# A nanobody against an ArnR1-like winged helix protein

The starting design is a 125-residue nanobody that rests its CDR2 and CDR3 loops on an ArnR1-like winged helix-turn-helix domain-containing protein from an unclassified Thermoproteus. All structures and outcomes here come from computation, not from laboratory measurement.

Target: MYVVARILEALLEGERAAWRLAARARVNPRRLSQYLAVMEERGLVARDGEYYVATEKGADLYHQIREIIEQLTDADLQDAVRRRGKRK

Starting design: DVQLVESGGGLVQPGGSLRLSCAASGFTSSISAMGWFRQAPGKEREFIGAIFWRSGRAYYAISERGRFTISRDNSKNTLYLQMNSLRPEDTAVYYCAAVGYYKRIIDRPSTYQYWGQGTLVTVSS

In silico complex, binder last:
Amino acid sequence: MYVVARILEALLEGERAAWRLAARARVNPRRLSQYLAVMEERGLVARDGEYYVATEKGADLYHQIREIIEQLTDADLQDAVRRRGKRK
Amino acid sequence: DVQLVESGGGLVQPGGSLRLSCAASGFTSSISAMGWFRQAPGKEREFIGAIFWRSGRAYYAISERGRFTISRDNSKNTLYLQMNSLRPEDTAVYYCAAVGYYKRIIDRPSTYQYWGQGTLVTVSS
Repeated sequence: MYVVARILEALLEGERAAWRLAARARVNPRRLSQYLAVMEERGLVARDGEYYVATEKGADLYHQIREIIEQLTDADLQDAVRRRGKRK
Repeated sequence: DVQLVESGGGLVQPGGSLRLSCAASGFTSSISAMGWFRQAPGKEREFIGAIFWRSGRAYYAISERGRFTISRDNSKNTLYLQMNSLRPEDTAVYYCAAVGYYKRIIDRPSTYQYWGQGTLVTVSS
């Protein structure tokens, strides 16, 4: 879930090298390679030798994931839950 | 400063083949990727495929798989598009594009810095 989003975010911010992507995605290089292979098969990224670049499909997926994450991490919701806990 | 000139467009019968060329000149050592787009009347510019200049690897739009081939000649700074089994819906102006540093999205027109004038391909009996 979050690894794919971190990879796409890094690519959309301009990172292309696999070793920098591993650091940005917070996974080891072998696991990154597994993610990138699947992402390439699904058309989310294109491979340029040892470099990668996002596609329109990859960018679209990233933005959809960001929309969902923002709904789930709403600070107002978290504050409301915390306030109800204080009434215990 | 890069100039791109397409050639090879024209009228072709359905089922026919055509090879487009795109000659790059000027500061061509800065190019990292080149691609082909097309625009049919009343439609948005559509990505066909791109070739990464260093690796030689090509990336194609899924819809054009199997009929179109992108190749290059580095010694001539020339990009090619071989089109086979042409159909009337392939009628469009075909554009060559290039980018010095591809930033984010390889199949998006705004990624490309340099554009040719286009060459018209008409597929009709």

Numbering runs sequentially along each chain, without an antibody scheme. In CDR2, Phe52, Ser55, Arg57 and Tyr59 meet the target strand spanning Ala46 to Asp48. CDR3 reaches from target Leu12 and Arg16, across the strand holding Val53 and Ala54, to the helix carrying Glu56. Each mutant is made from the current lead, initially this design, and compared with it.

## Phe52→Tyr

Does Phe52→Tyr in CDR2 reduce affinity for the target?

Prediction: Yes, it reduces it. Phe52 lies against target Ala46, Arg47, Asp48 and Val53, whereas the mutant cannot be placed reliably. The added hydroxyl may be hard to accommodate there.

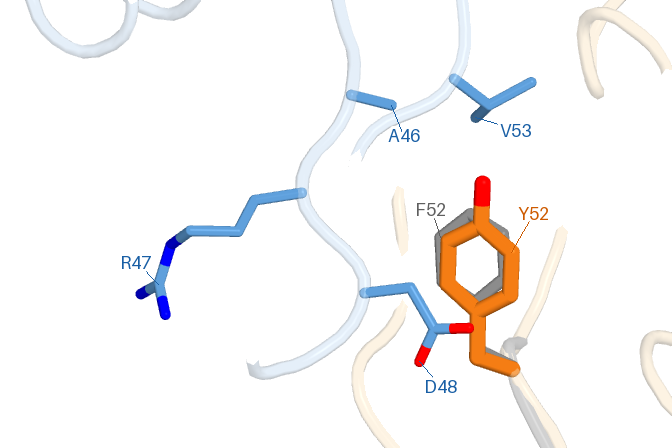
Phe52→Tyr overlaid on the earlier pose, with the old side chain gray, the new one orange, and target Ala46, Arg47, Asp48 and Val53 blue. These views use one predicted model apiece and draw its polar contacts as dashes; the discussion ignores those that don't recur across predictions.

## Asp107→Arg

Does Asp107→Arg in CDR3 hurt binding?

Prediction: Yes, it hurts. Asp107 touches target Thr55 and Glu56 and hydrogen-bonds to the Glu56 backbone. Arginine might seem a natural partner for glutamate, but no dependable pose emerges, perhaps because it cannot replace that backbone bond.

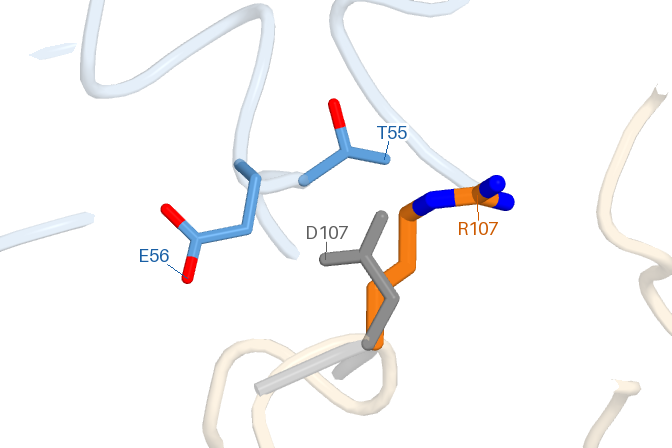
Asp107→Arg on the earlier pose, beside target Thr55 and Glu56.

## Ile105→Leu

Ile105→Leu in CDR3: keep or toss?

Prediction: Toss; binding worsens. Ile105 nestles among target Leu12, Thr55, Glu56 and Ala59, and leucine leaves the docking uncertain. The two side chains are equal in size, which suggests that branching matters.

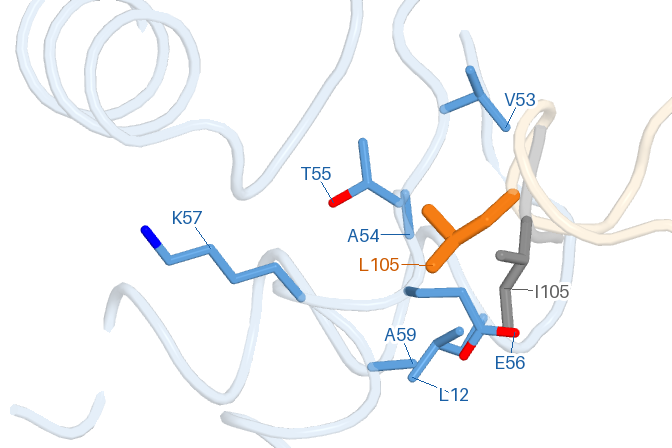
Ile105→Leu on the earlier pose, near target Leu12, Thr55, Glu56 and Ala59.

## Arg108→Asp

Would the CDR3 mutant Arg108→Asp be preferred over the current lead?

Prediction: No, the lead binds better. Arg108 forms a salt bridge with target Glu56. The mutant has no clear placement, plausibly because it brings negative charges together.

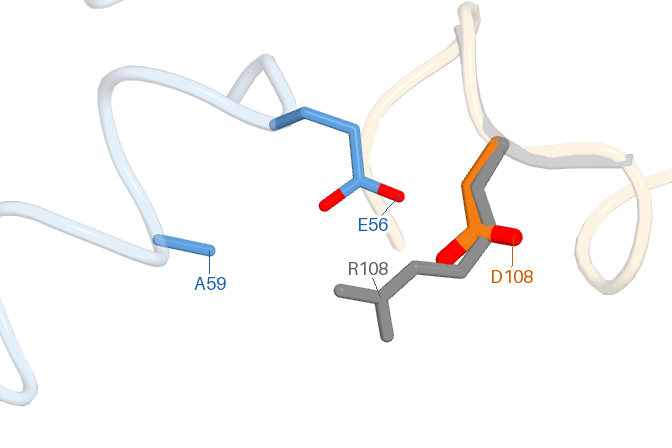
Arg108→Asp on the earlier pose, with target Glu56 and Ala59.

## Arg104→Phe

Does Arg104→Phe in CDR3 reduce affinity?

Prediction: No, it raises it, and this mutant becomes the current lead. Arg104 touches target Leu12, hydrogen-bonds to its backbone, and pairs backbone to backbone with target Ala54. Phe104 instead leans on target Val53.

Nearby, binder Lys103 gains contact with target Glu13, and binder Ile106 with target Ala46 and Thr55, while binder Tyr102 leaves Val53. Hydrophobic packing and a resettled loop may outweigh the lost hydrogen bonds.

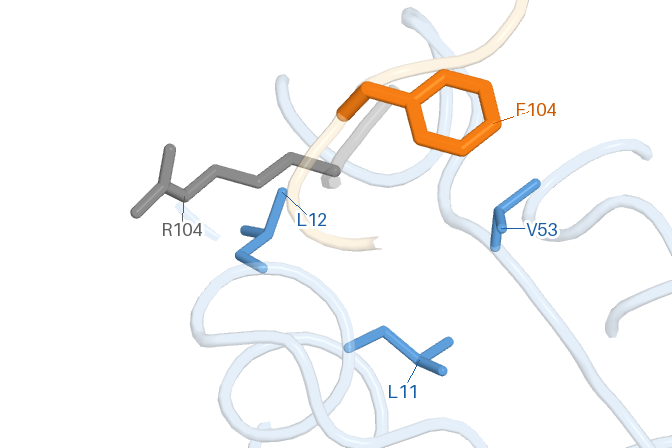
Arg104→Phe with target Leu11, Leu12 and Val53.

## Phe52→Trp

Does Phe52→Trp hurt binding?

Prediction: Yes, badly. In the current lead, Phe52 rests on target Asp48 and Val53. Tryptophan yields no convincing complex, and its double ring is probably too bulky for this spot.

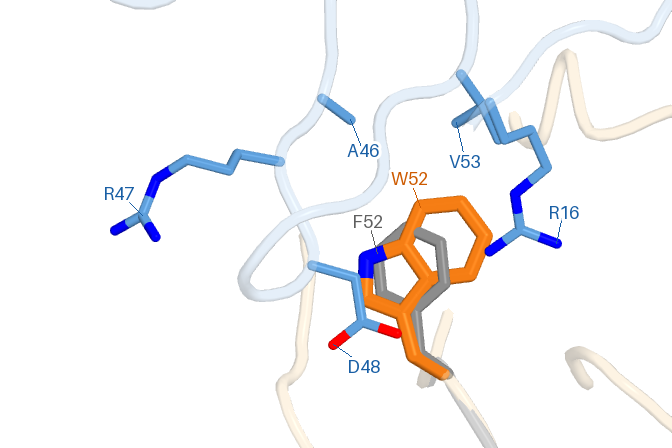
Phe52→Trp on the earlier pose, near target Arg16, Asp48 and Val53.

## Tyr102→Trp

Tyr102→Trp in CDR3: keep or toss?

Prediction: Toss; binding worsens greatly. Tyr102 lies against Arg16 in a target loop. With tryptophan the binder's position is unresolved, possibly because the larger ring crowds that loop.

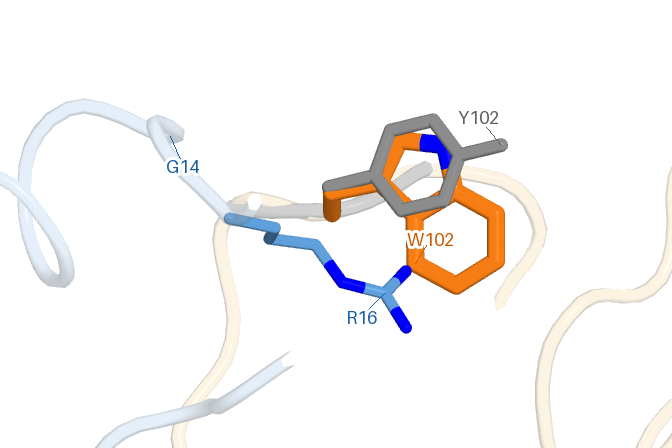
Tyr102→Trp on the earlier pose, beside target Gly14 and Arg16.

## Asp107→Asn

Would Asp107→Asn be preferred over the current lead?

Prediction: No, the lead binds far better. Asp107 keeps its contacts with target Thr55 and Glu56, despite sharing the latter's charge. Asparagine removes that repulsion, yet no reliable pose results. The charged carboxylate may be the better acceptor for the backbone hydrogen bond.

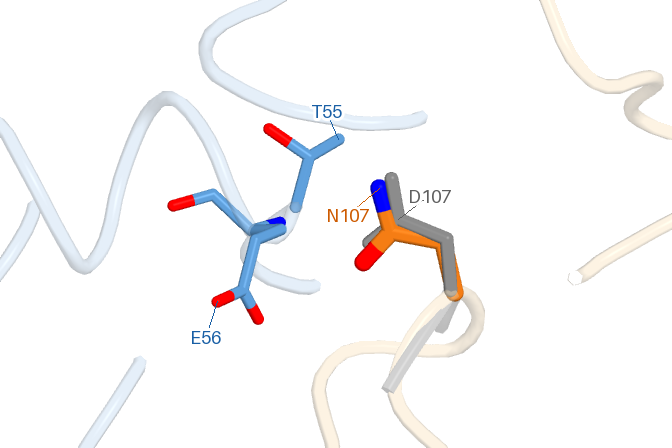
Asp107→Asn on the earlier pose, with target Thr55 and Glu56.

## Arg57→Leu

Does Arg57→Leu in CDR2 reduce affinity?

Prediction: Yes, sharply. Arg57 makes a salt bridge with target Glu40, although it also sits near the positive target Arg47. The mutant's docking is uncertain, perhaps because leucine offers nothing polar to this charged patch.

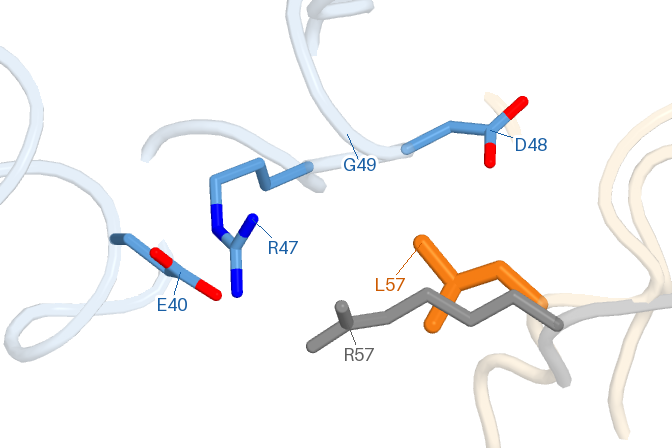
Arg57→Leu on the earlier pose, near target Glu40 and Arg47.

## Phe52→Asn

Does Phe52→Asn hurt binding?

Prediction: Yes, severely. Without the ring that covers target Asp48 and Val53, the binder cannot be positioned with confidence. A small polar amide is likely a poor substitute for that broad nonpolar surface.

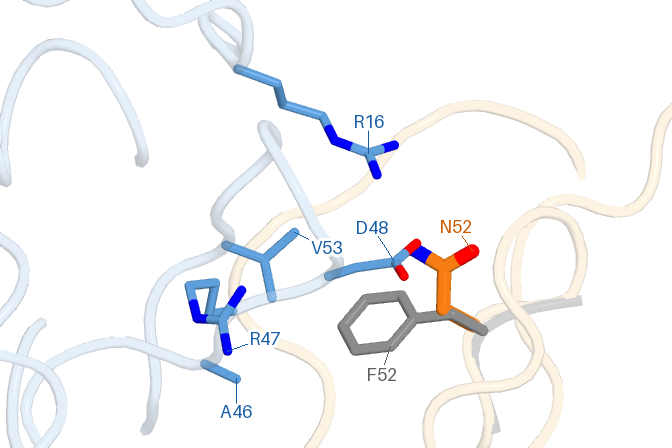
Phe52→Asn on the earlier pose, near target Ala46, Asp48 and Val53.

## Ile105→Gly

Ile105→Gly: keep or toss?

Prediction: Toss; binding is much weaker. Ile105 now touches target Leu12, Ala54, Thr55, Glu56 and Ala59, while the mutant lacks a well-defined pose. Removing the side chain presumably leaves a gap and loosens CDR3.

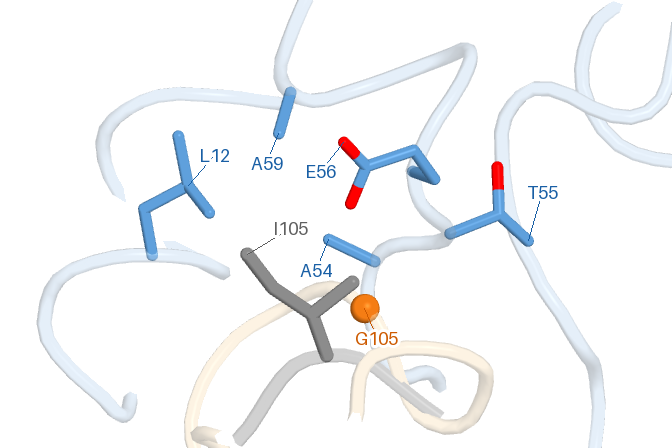
Ile105→Gly on the earlier pose, among target Leu12, Ala54, Thr55, Glu56 and Ala59.

## Phe52→Ile

Would Phe52→Ile be preferred for engaging the target?

Prediction: No, the current lead binds better. The binder adopts a different pose, with Ile52 against target Glu56 and Asp60 instead of Asp48 and Val53. Hydrophobic character alone seems insufficient to hold the original arrangement.

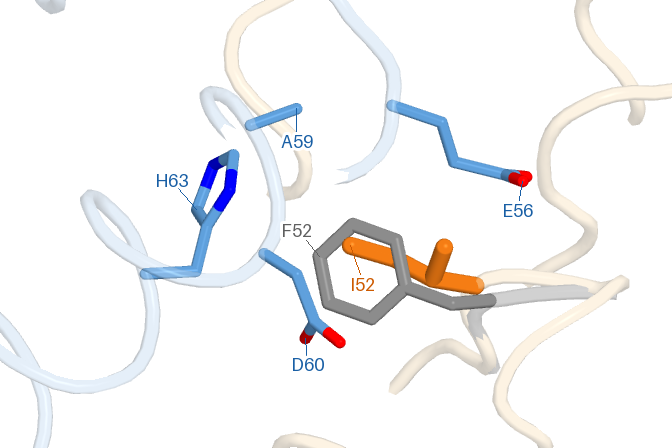
Phe52→Ile with the old binder laid onto the new pose, near target Glu56, Ala59, Asp60 and His63.

## Gly100→Asp

Does Gly100→Asp in CDR3 reduce affinity?

Prediction: No, it raises it, and the mutation joins Phe104 in the current lead. Neither glycine nor aspartate touches the target consistently, so contacts do not explain the gain. An effect on the loop's shape or charge is possible.

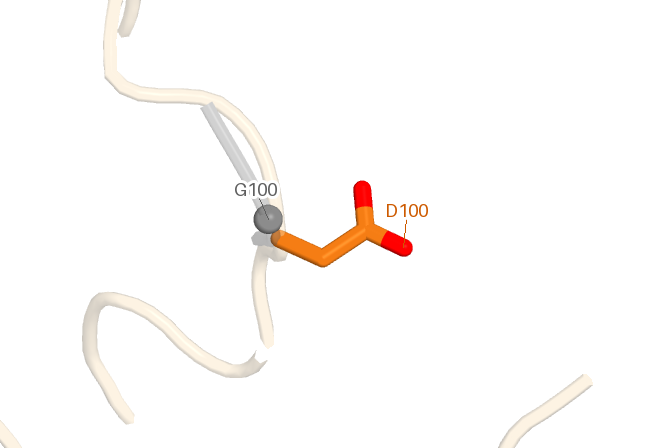
Gly100→Asp, with no target residue close enough to draw.

## Arg57→Tyr

Does Arg57→Tyr hurt binding?

Prediction: Yes, greatly. In this lead, Arg57 pairs with target Glu40, lies along target Arg47 and hydrogen-bonds to its backbone. Tyrosine gives no trustworthy placement, suggesting that a rigid, neutral ring cannot reproduce arginine's flexible polar reach.

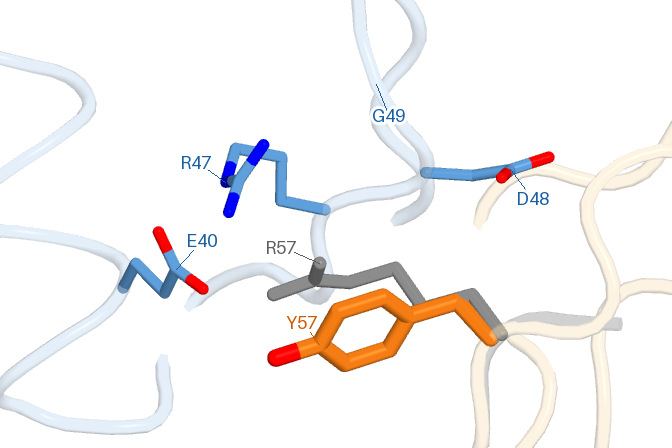
Arg57→Tyr on the earlier pose, near target Glu40 and Arg47.

## Tyr102→Thr

Tyr102→Thr: keep or toss?

Prediction: Keep; binding improves, and the current lead takes on Thr102. Like tyrosine, threonine touches target Arg16, but it also meets target Gly14 and hydrogen-bonds to its backbone. Elsewhere, binder Ile105 loses contact with target Ala54. Together with the tryptophan result, this suggests that the target loop suits a compact side chain with a hydroxyl near the main chain.

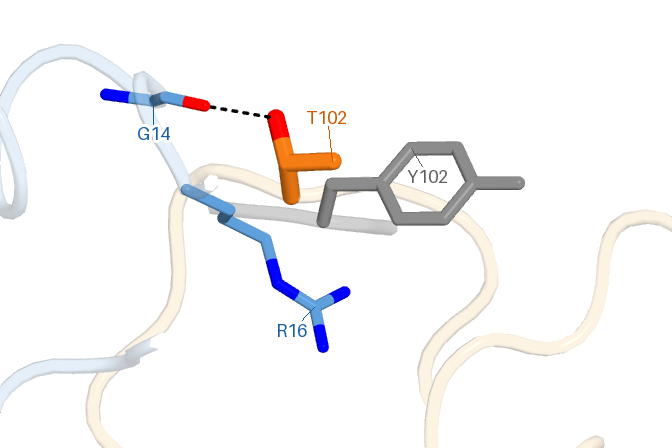
Tyr102→Thr beside target Gly14 and Arg16.

## Arg57→Ser

Would Arg57→Ser be preferred over the current lead?

Prediction: No, the lead binds better. Here Arg57 hydrogen-bonds to the backbone of target Arg47, without the Glu40 salt bridge. Serine only grazes target Arg47 and Gly49, and is probably too short to supply that bond.

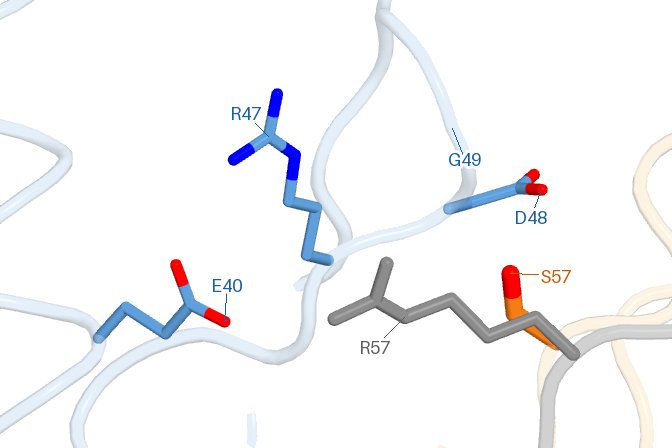
Arg57→Ser with target Glu40, Arg47, Asp48 and Gly49.

## Asp107→Ala

Does Asp107→Ala reduce affinity?

Prediction: Yes, by a wide margin. Alanine merely brushes target Glu56, giving up the backbone hydrogen bond and the contact with target Thr55. Binder Ile106 also slips off target Val53, so aspartate may help seat its neighbor.

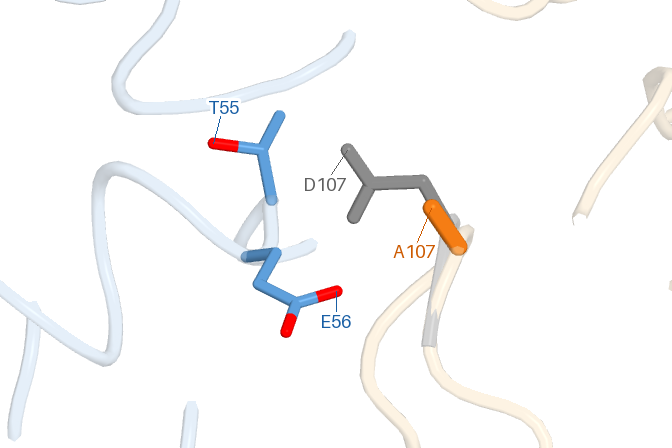
Asp107→Ala beside target Thr55 and Glu56.

## Ser55→Ile

Does Ser55→Ile in CDR2 hurt binding?

Prediction: Yes, badly. Ser55 hydrogen-bonds to target Asp48, and the mutant finds no definite pose. The likely cost is replacing a hydroxyl with nonpolar bulk beside a charged group.

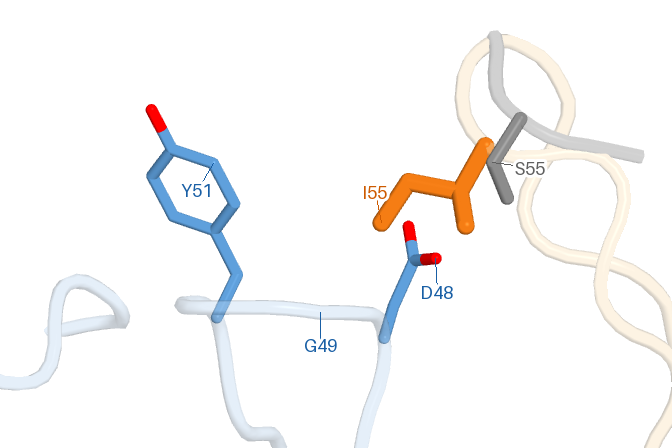
Ser55→Ile on the earlier pose, near target Asp48, Gly49 and Tyr51.

## Phe52→Lys

Phe52→Lys: keep or toss?

Prediction: Toss; binding is far weaker. Phe52 covers target Ala46, Asp48 and Val53, whereas lysine leaves the complex poorly defined. Any attraction to Asp48 apparently fails to repay the lost ring packing.

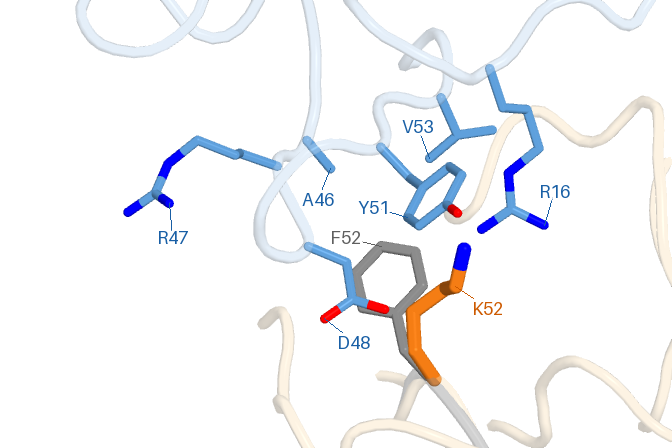
Phe52→Lys on the earlier pose, near target Ala46, Asp48 and Val53.

## The final design and what the target wants

The best design in the series combines Gly100→Asp, Tyr102→Thr and Arg104→Phe. It is predicted to bind far better than the start, with a confidently modelled interface.

Final design: DVQLVESGGGLVQPGGSLRLSCAASGFTSSISAMGWFRQAPGKEREFIGAIFWRSGRAYYAISERGRFTISRDNSKNTLYLQMNSLRPEDTAVYYCAAVDYTKFIIDRPSTYQYWGQGTLVTVSS

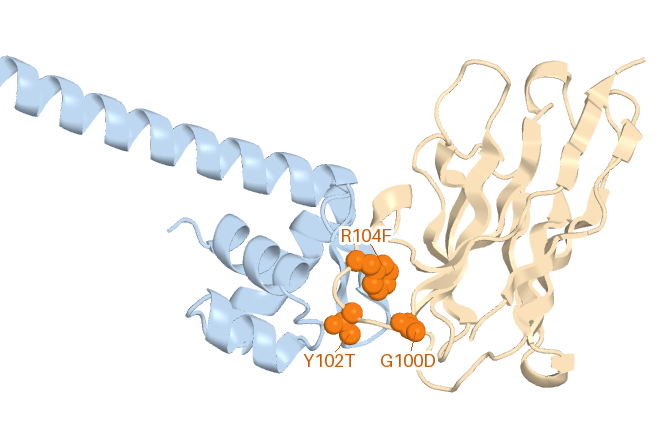
The final complex, with the target pale blue, the binder pale orange and the side chains that differ from the start as orange spheres.

In CDR2, the predictions favor a plain aromatic ring at position 52 over target Ala46, Asp48 and Val53. Beside it, they favor a small hydrogen-bonding residue at 55 for target Asp48, and arginine at 57 to reach the backbone of target Arg47.

In CDR3, they favor a hydrophobic run: Phe104 on target Val53, Ile105 between target Leu12 and Ala59, and Ile106, which is not varied, pairing with the backbone of target Ala54. Polar residues flank this run. Thr102 and Asp107 bond to the target backbone at Gly14 and Glu56, while Arg108 touches target Glu56 and now forms its salt bridge with target Asp60. Aspartate is also preferred to glycine at 100, without a steady contact.

The predictions argue against large rings at 102, nonpolar bulk at 55 or 57, negative charge at 108, and removing the side chain at 105. Even close substitutes at 52, 105 and 107 fare worse, so those positions appear to need a precise match of shape and chemistry.